# Side-chain swaps in a nanobody designed against a GntR-family regulator

The target is a bacterial transcriptional regulator of the GntR family.

Target sequence, possibly a single domain: MKDLLNEESPLFRQIKEEIEDQIVDGRLKEDSRIPSTTELVQFYRINHVTAARGINLLVEQGVLYKKRGIGVFVASGAQEKLREARRRDFPRRYLEPLLREAARLNISDQQILALLKNFREDTDDDL

Starting nanobody, numbered sequentially along the chain: QWQLVESGGGLVQAGGSLRLSCTASGFTNSLYGQGWYRQTAGNEREWVAAIYDDGGINYADSVKGRFTISRDNAKNTVYLQMNSLKPEDTAVYYCAAIEKNPRTGEISLLYWGQGTPVTVSS

In silico complex, binder last:
Amino acid sequence: MKDLLNEESPLFRQIKEEIEDQIVDGRLKEDSRIPSTTELVQFYRINHVTAARGINLLVEQGVLYKKRGIGVFVASGAQEKLREARRRDFPRRYLEPLLREAARLNISDQQILALLKNFREDTDDDL
Amino acid sequence: QWQLVESGGGLVQAGGSLRLSCTASGFTNSLYGQGWYRQTAGNEREWVAAIYDDGGINYADSVKGRFTISRDNAKNTVYLQMNSLKPEDTAVYYCAAIEKNPRTGEISLLYWGQGTPVTVSS
């Protein structure tokens, strides 16, 4: 198996993540236009095979849809689909590493809760 | 708030010339690339030309030799000089830009202007 053929380019992976983040955040709404395969190749200078695979995968996942001859757009329901997937993955992606490191440092659950509360008050909880 | 402000579109006779300009302002990061797309009714937007922060320039084959993209380094303003215009150049021309975060290297999605119509009559 050719592992290099299955890898996304770093640039396309970054662009894909940005599209998904903007959909999740509500900055890209249903029917918002996103770069087509041709635009990714020509303006972003991304490899054609990588761009085509990436766009088609997002279409298969129901995140994007294509209008023939017009472009690529955010699909109906994409925001909630992505949010549900991220909620499902959140414990494994974020909580598990946190708890693993806390165990190494002998930080108790109560201490984690206190750290979280203090962190929010000191940095981003400014209303 | 970011802005891409286009100007210079209009009606011109075949064989004539037109200069489009696009001024970018209000972006959080410096621009990695600026350029132009165009669109006719019922068709996908077609890339026309781009100029990058490293000085690189690219053109679509359909406009090479007729169009020239340039940049005023002081103003974040990009120009498209369109010479030897043909009726098939009739389209709405969109300014486009992408940012690059200098700390992370991350590239934004395309930002778009509102478009400026260009009509080339025979």

All structures and effects on binding described here are computed rather than measured.

## The binder's CDR3 and CDR1 loops

The first mutant combines S108V and L109M in the binder's CDR3. The starting design cannot be placed reliably on the target, so the partners of both old residues are unknown. The paired swaps are predicted to compromise affinity. The mutant's placement is also uncertain, leaving no contacts to explain the result, and the starting design is kept.

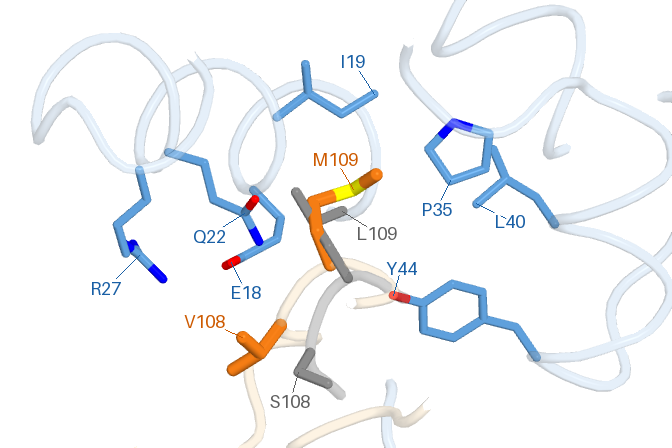
Binder swaps S108V and L109M, with old side chains in gray, new ones in orange and target residues including E18, I19 and Y44 in blue. The close-ups each come from a single predicted structure, whose polar contacts are dashed; a bond that most other predictions lack is treated as absent in the text.

The next mutant replaces two adjacent CDR3 leucines, neither with assignable contacts, through L109I and L110Y. Modeling suggests that these swaps loosen binding relative to the starting design. Again no dependable complex emerges, and the effects of the β-branched isoleucine and the larger tyrosine cannot be separated. Both are dropped.

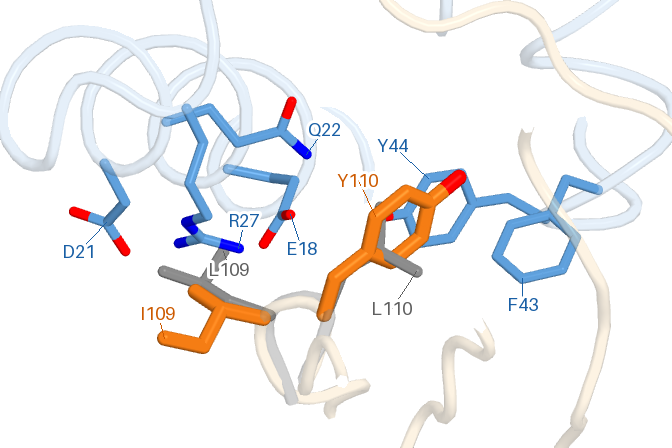
L109I and L110Y with target E18, Q22, F43 and Y44, the old binder overlaid on the mutant's pose.

In CDR1, where the contacts are likewise unknown, Y32R exchanges an aromatic ring for a positive charge and G35I adds a branched side chain. With these swaps, the binder is expected to bind less tightly. Its position on the target remains unresolved, as does the cause, and the starting design stays the best design so far.

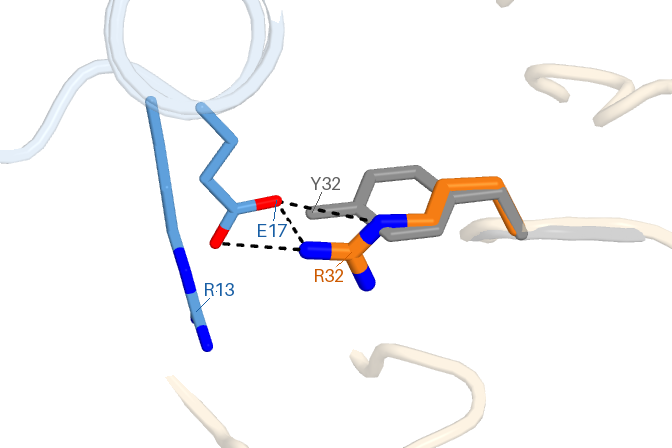
Y32R with target R13 and E17, the old binder overlaid on the mutant's pose.

I107L replaces a CDR3 isoleucine, whose partners are also undefined, with its isomer. In the predictions, this swap appears to boost binding. The complex now has a credible arrangement, in which binder L107 rests against target L11 and Y44 and its backbone hydrogen-bonds to target Q14. Moving the branch point one carbon away from the backbone may let the side chain fit this hydrophobic patch better. I107L is carried forward.

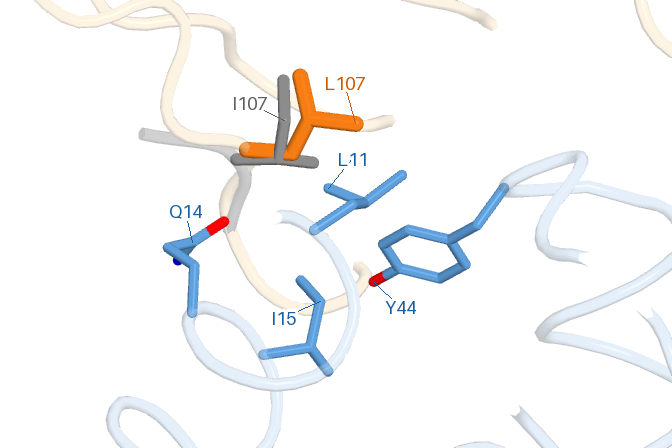
I107L with target L11, Q14, I15 and Y44.

I98V shortens a binder side chain that lies against target F43 and Y44, while the accompanying E106R reverses the charge of one that touches target Q14. Together they are predicted to leave affinity about the same. V98 keeps both aromatic partners, and R106 reaches target E17 and E18, forming salt bridges with E18 and D21. Binder L107, however, loses its hydrogen bond to target Q14. Gains and losses may cancel, or the salt bridges may be worth little in competition with water. Neither swap is retained.

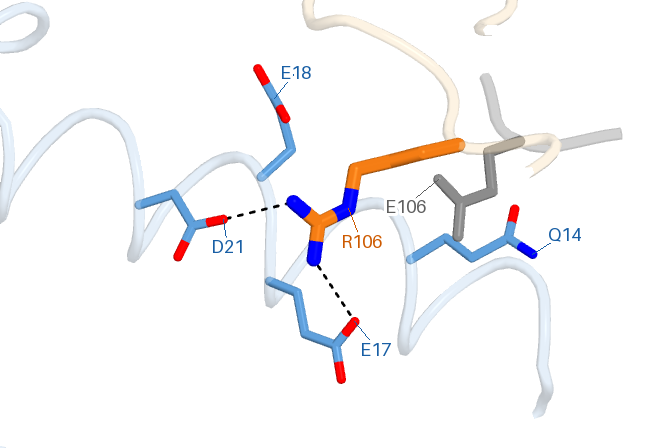
E106R with target Q14, E17, E18 and D21.

## The surface around target F43

Y52E alters a CDR2 tyrosine that contacts target F43 and R45 and hydrogen-bonds to the backbone of target Q42 and F43. Modeling suggests that the swap greatly loosens binding compared with the best design so far, and the binder can no longer be placed with confidence. Although glutamate could in principle pair with target R45, the site probably depends more on a broad ring and tolerates a partly buried charge poorly. Y52 stays.

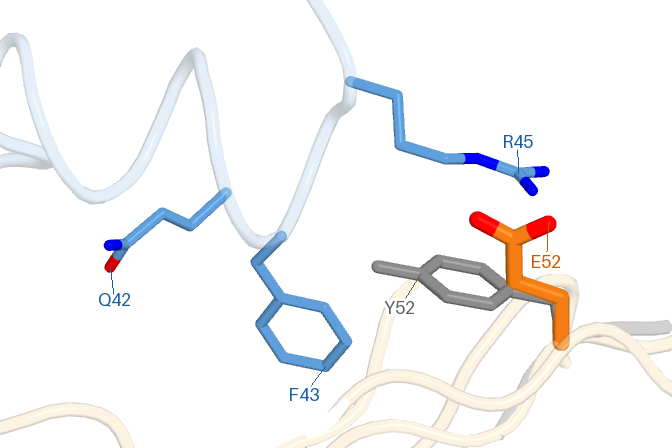
Y52E with target Q42, F43 and R45, the mutant overlaid on the earlier pose.

Q34S shortens a CDR1 glutamine that only grazes target F43. With this swap, the binder is expected to bind more tightly. Serine makes the same marginal contact, so the contacts do not explain the gain, although a smaller residue might sit more comfortably within the nanobody itself. Q34S joins I107L in the best design so far.

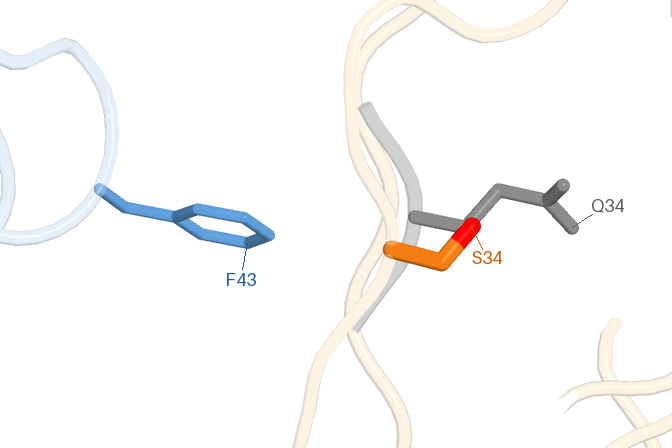
Q34S beside target F43.

S34G then removes the side chain altogether from this position at the edge of target F43. The swap is predicted to compromise affinity. The glancing contact persists, which again points to an indirect effect. Since serine outperforms both glutamine and glycine, one reading is that the position suits a small residue but suffers from glycine's backbone freedom. S34 is kept.

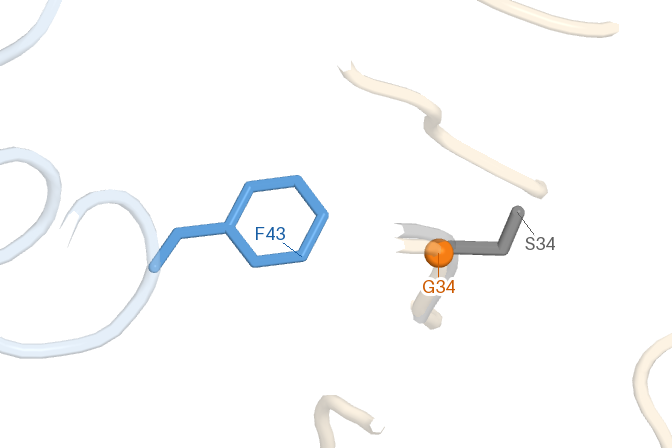
S34G beside target F43.

Y52V puts a compact hydrophobic residue in place of the tyrosine that spans target Q42, F43 and R45. The modeled complex suggests that this loosens binding. V52 touches only target R45, having lost the F43 contact and the backbone hydrogen bonds. Elsewhere, target R45 loses its hydrogen bond with binder Y32 and its salt bridge with binder D54, and the backbone bond between binder E44 and target G69 disappears. Hydrophobicity without the ring's reach seems insufficient, and the swap is discarded.

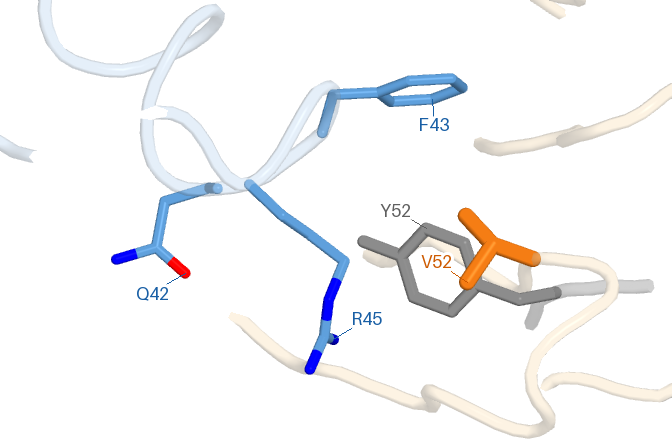
Y52V with target Q42, F43 and R45.

G35M adds a long side chain at a CDR1 glycine that just brushes target F43. With it, the binder is expected to bind far less tightly, and no reliable complex is obtained. The glycine may leave room that F43 or neighboring binder residues need, in which case a position with almost no contact can still be tightly constrained. G35 remains.

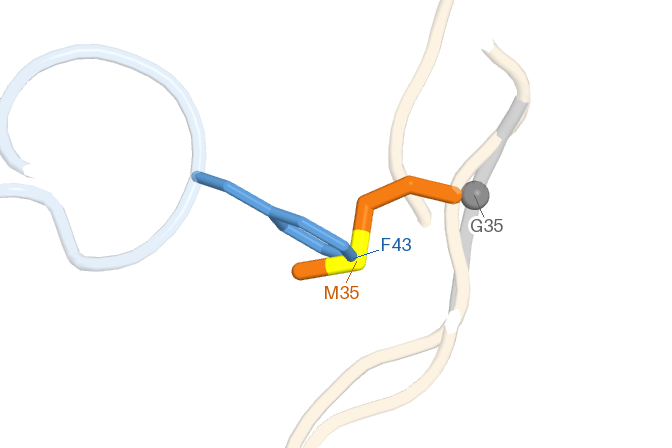
G35M beside target F43, the mutant overlaid on the earlier pose.

A96Y enlarges an alanine at the base of CDR3 that sits against target F43. In the calculations, the swap appears to compromise binding. Y96 still meets F43, but the binder shifts. Its N58 gains a hydrogen bond to target Q42, while its Y32 loses one to target R45 and its Y37 parts from target E39 and F43. In this sequence, accommodating the ring seems to cost more than it returns, and alanine is kept.

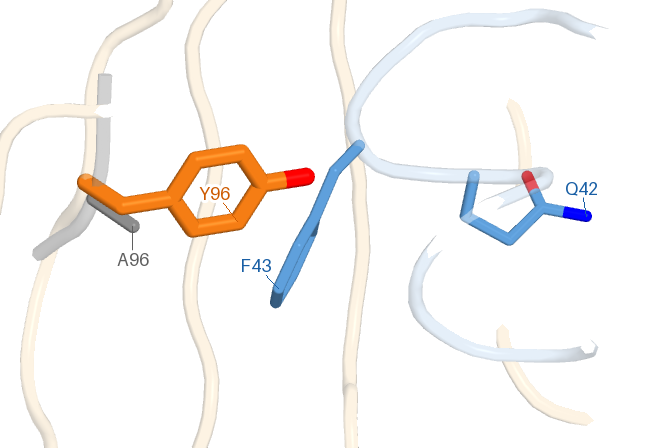
A96Y with target Q42 and F43, the old binder overlaid on the mutant's pose.

Y52D and I98Y together change two binder neighbors of target F43, the first also touching target Q42 and R45 and the second target Y44. The pair is predicted to compromise affinity severely, and the mutant has no trustworthy placement. Its resemblance to Y52E suggests that an acid at position 52 could be enough to explain this, though crowding by Y98 may contribute. Neither swap is carried forward.

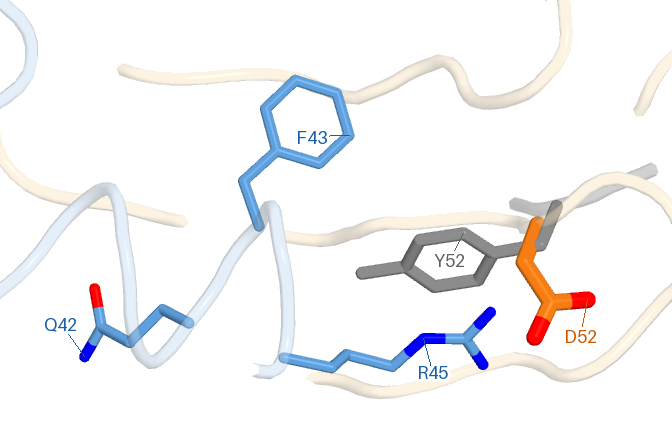
Y52D with target Q42, F43 and R45, the mutant overlaid on the earlier pose.

## The target segment from Q42 to R45

The next mutant pairs G33S, at a CDR1 glycine in faint contact with target F43, with Y52F, which removes the hydroxyl from the tyrosine bonded to the target backbone at Q42 and F43. The modeled complex suggests that the pair tightens binding. F52 keeps the ring contacts with target F43 and R45, and S33 now hydrogen-bonds to the F43 backbone. Binder Y32 trades its bond to target R45 for packing against target Y44 and a bond to that residue's backbone, while binder E44 loses its bond to target G69 and its contact with I70. Serine may take over part of the tyrosine's polar role, but neither swap is tested alone. Both enter the best design so far.

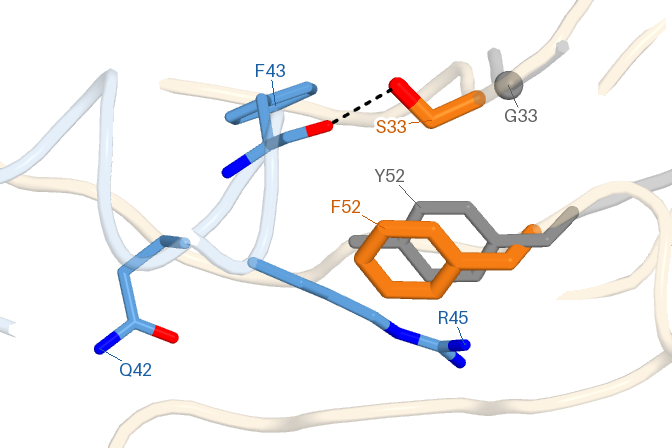
G33S and Y52F with target Q42, F43 and R45.

S33K replaces the serine bonded to the backbone of target F43 with a long, positively charged residue. With lysine here, the binder is expected to bind far less tightly. Its placement becomes uncertain, plausibly because lysine cannot reproduce a short hydrogen bond in a confined space and brings a like charge toward target R45. S33 is retained.

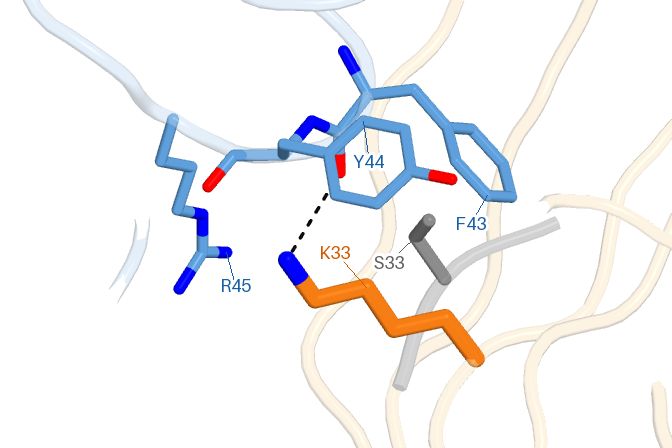
S33K with target F43, Y44 and R45.

G35E places an acid at the glycine bordering target F43, and I98L, made alongside it, reshapes the side chain touching target F43 and Y44. In the predictions, the combination appears to compromise binding heavily, with no dependable complex to inspect. Every mutant with a side chain at position 35 has fared worse, which makes glutamate the likelier cause without clearing leucine. Both swaps are dropped.

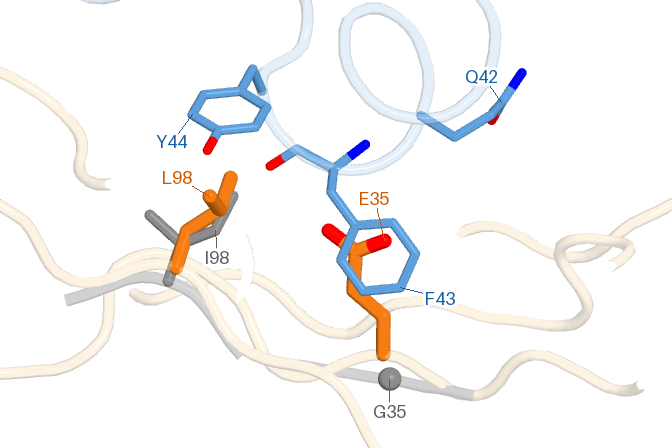
G35E and I98L with target Q42, F43 and Y44, the mutant overlaid on the earlier pose.

## CDR3 against target F43 and Y44

A96Y again replaces the alanine against target F43, now in a binder carrying S33 and F52. Here the swap is predicted to boost affinity. Y96 maintains the F43 contact, and three interactions appear elsewhere: binder R45 forms a backbone-to-backbone hydrogen bond with target G69, binder N58 bonds to the backbone of target Q42, and binder L110 reaches target P35. Only G33S and Y52F distinguish this mutant from the earlier A96Y mutant, so that pair presumably seats the binder in a way that accommodates the ring. A96Y is carried forward.

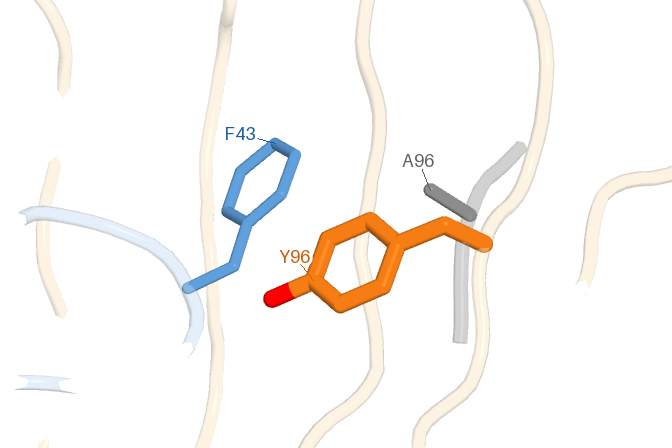
A96Y beside target F43.

S108M lengthens a CDR3 serine whose backbone hydrogen-bonds to target Y44. The modeled complex suggests that this greatly loosens binding. M108 lacks that bond and only skims target E18. The binder also shifts, separating its W47 from target T38 and its A50 from target F43, and breaking the backbone bond between its R45 and target G69. The larger side chain may displace the loop, so that even a backbone interaction depends on residue identity. S108 stays.

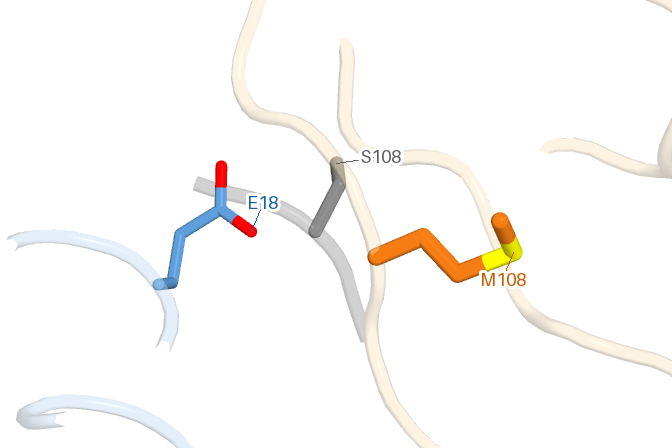
S108M beside target E18, the old binder overlaid on the mutant's pose.

## The interface as a whole

The best design overall carries G33S, Q34S, Y52F, A96Y and I107L. It is predicted to bind far better than the starting design, and its interface is modeled with moderate confidence.

Final sequence: QWQLVESGGGLVQAGGSLRLSCTASGFTNSLYSSGWYRQTAGNEREWVAAIFDDGGINYADSVKGRFTISRDNAKNTVYLQMNSLKPEDTAVYYCYAIEKNPRTGELSLLYWGQGTPVTVSS

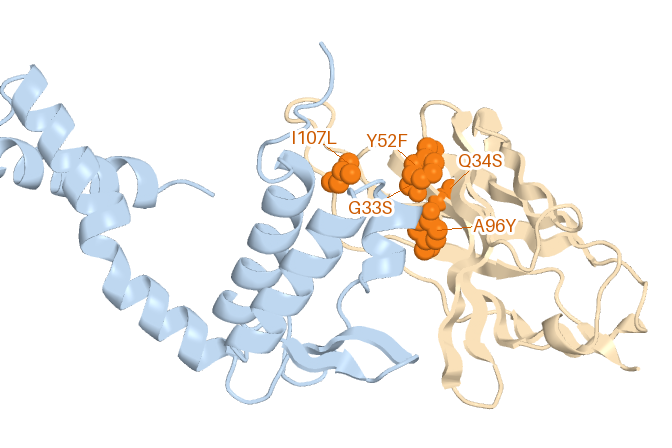
The final complex, with the target in pale blue, the binder in pale orange and side chains that differ from the start as orange spheres.

The predictions favor a binder that surrounds target F43 and Y44 with well-fitted hydrophobic side chains. Binder W47, A50, F52, Y96, I98 and L110 gather around F43, while Y32, I98, L107 and L110 meet Y44. Position 52 does best with an aromatic ring, and position 107 prefers leucine to isoleucine. Tyrosine at 96 helps with S33 and F52 present but hurts without that pair, so a swap's value can depend on its neighbors.

Small and polar residues complete the favored interface. Binder S33 bonds to the backbone of target F43, the backbone of S108 bonds to target Y44, and serine is the best of the three residues compared at 34. Binder D54 and N58 engage target R45 and Q42, respectively, although neither position is varied.

The predictions argue against an acid or valine at binder position 52, long side chains at 33 and 108, and replacing glycine 35 with anything bulky. Added salt bridges to target E18 and D21 bring no net predicted gain in the one mutant that forms them, which suggests giving priority to the fit around the target's two aromatic rings.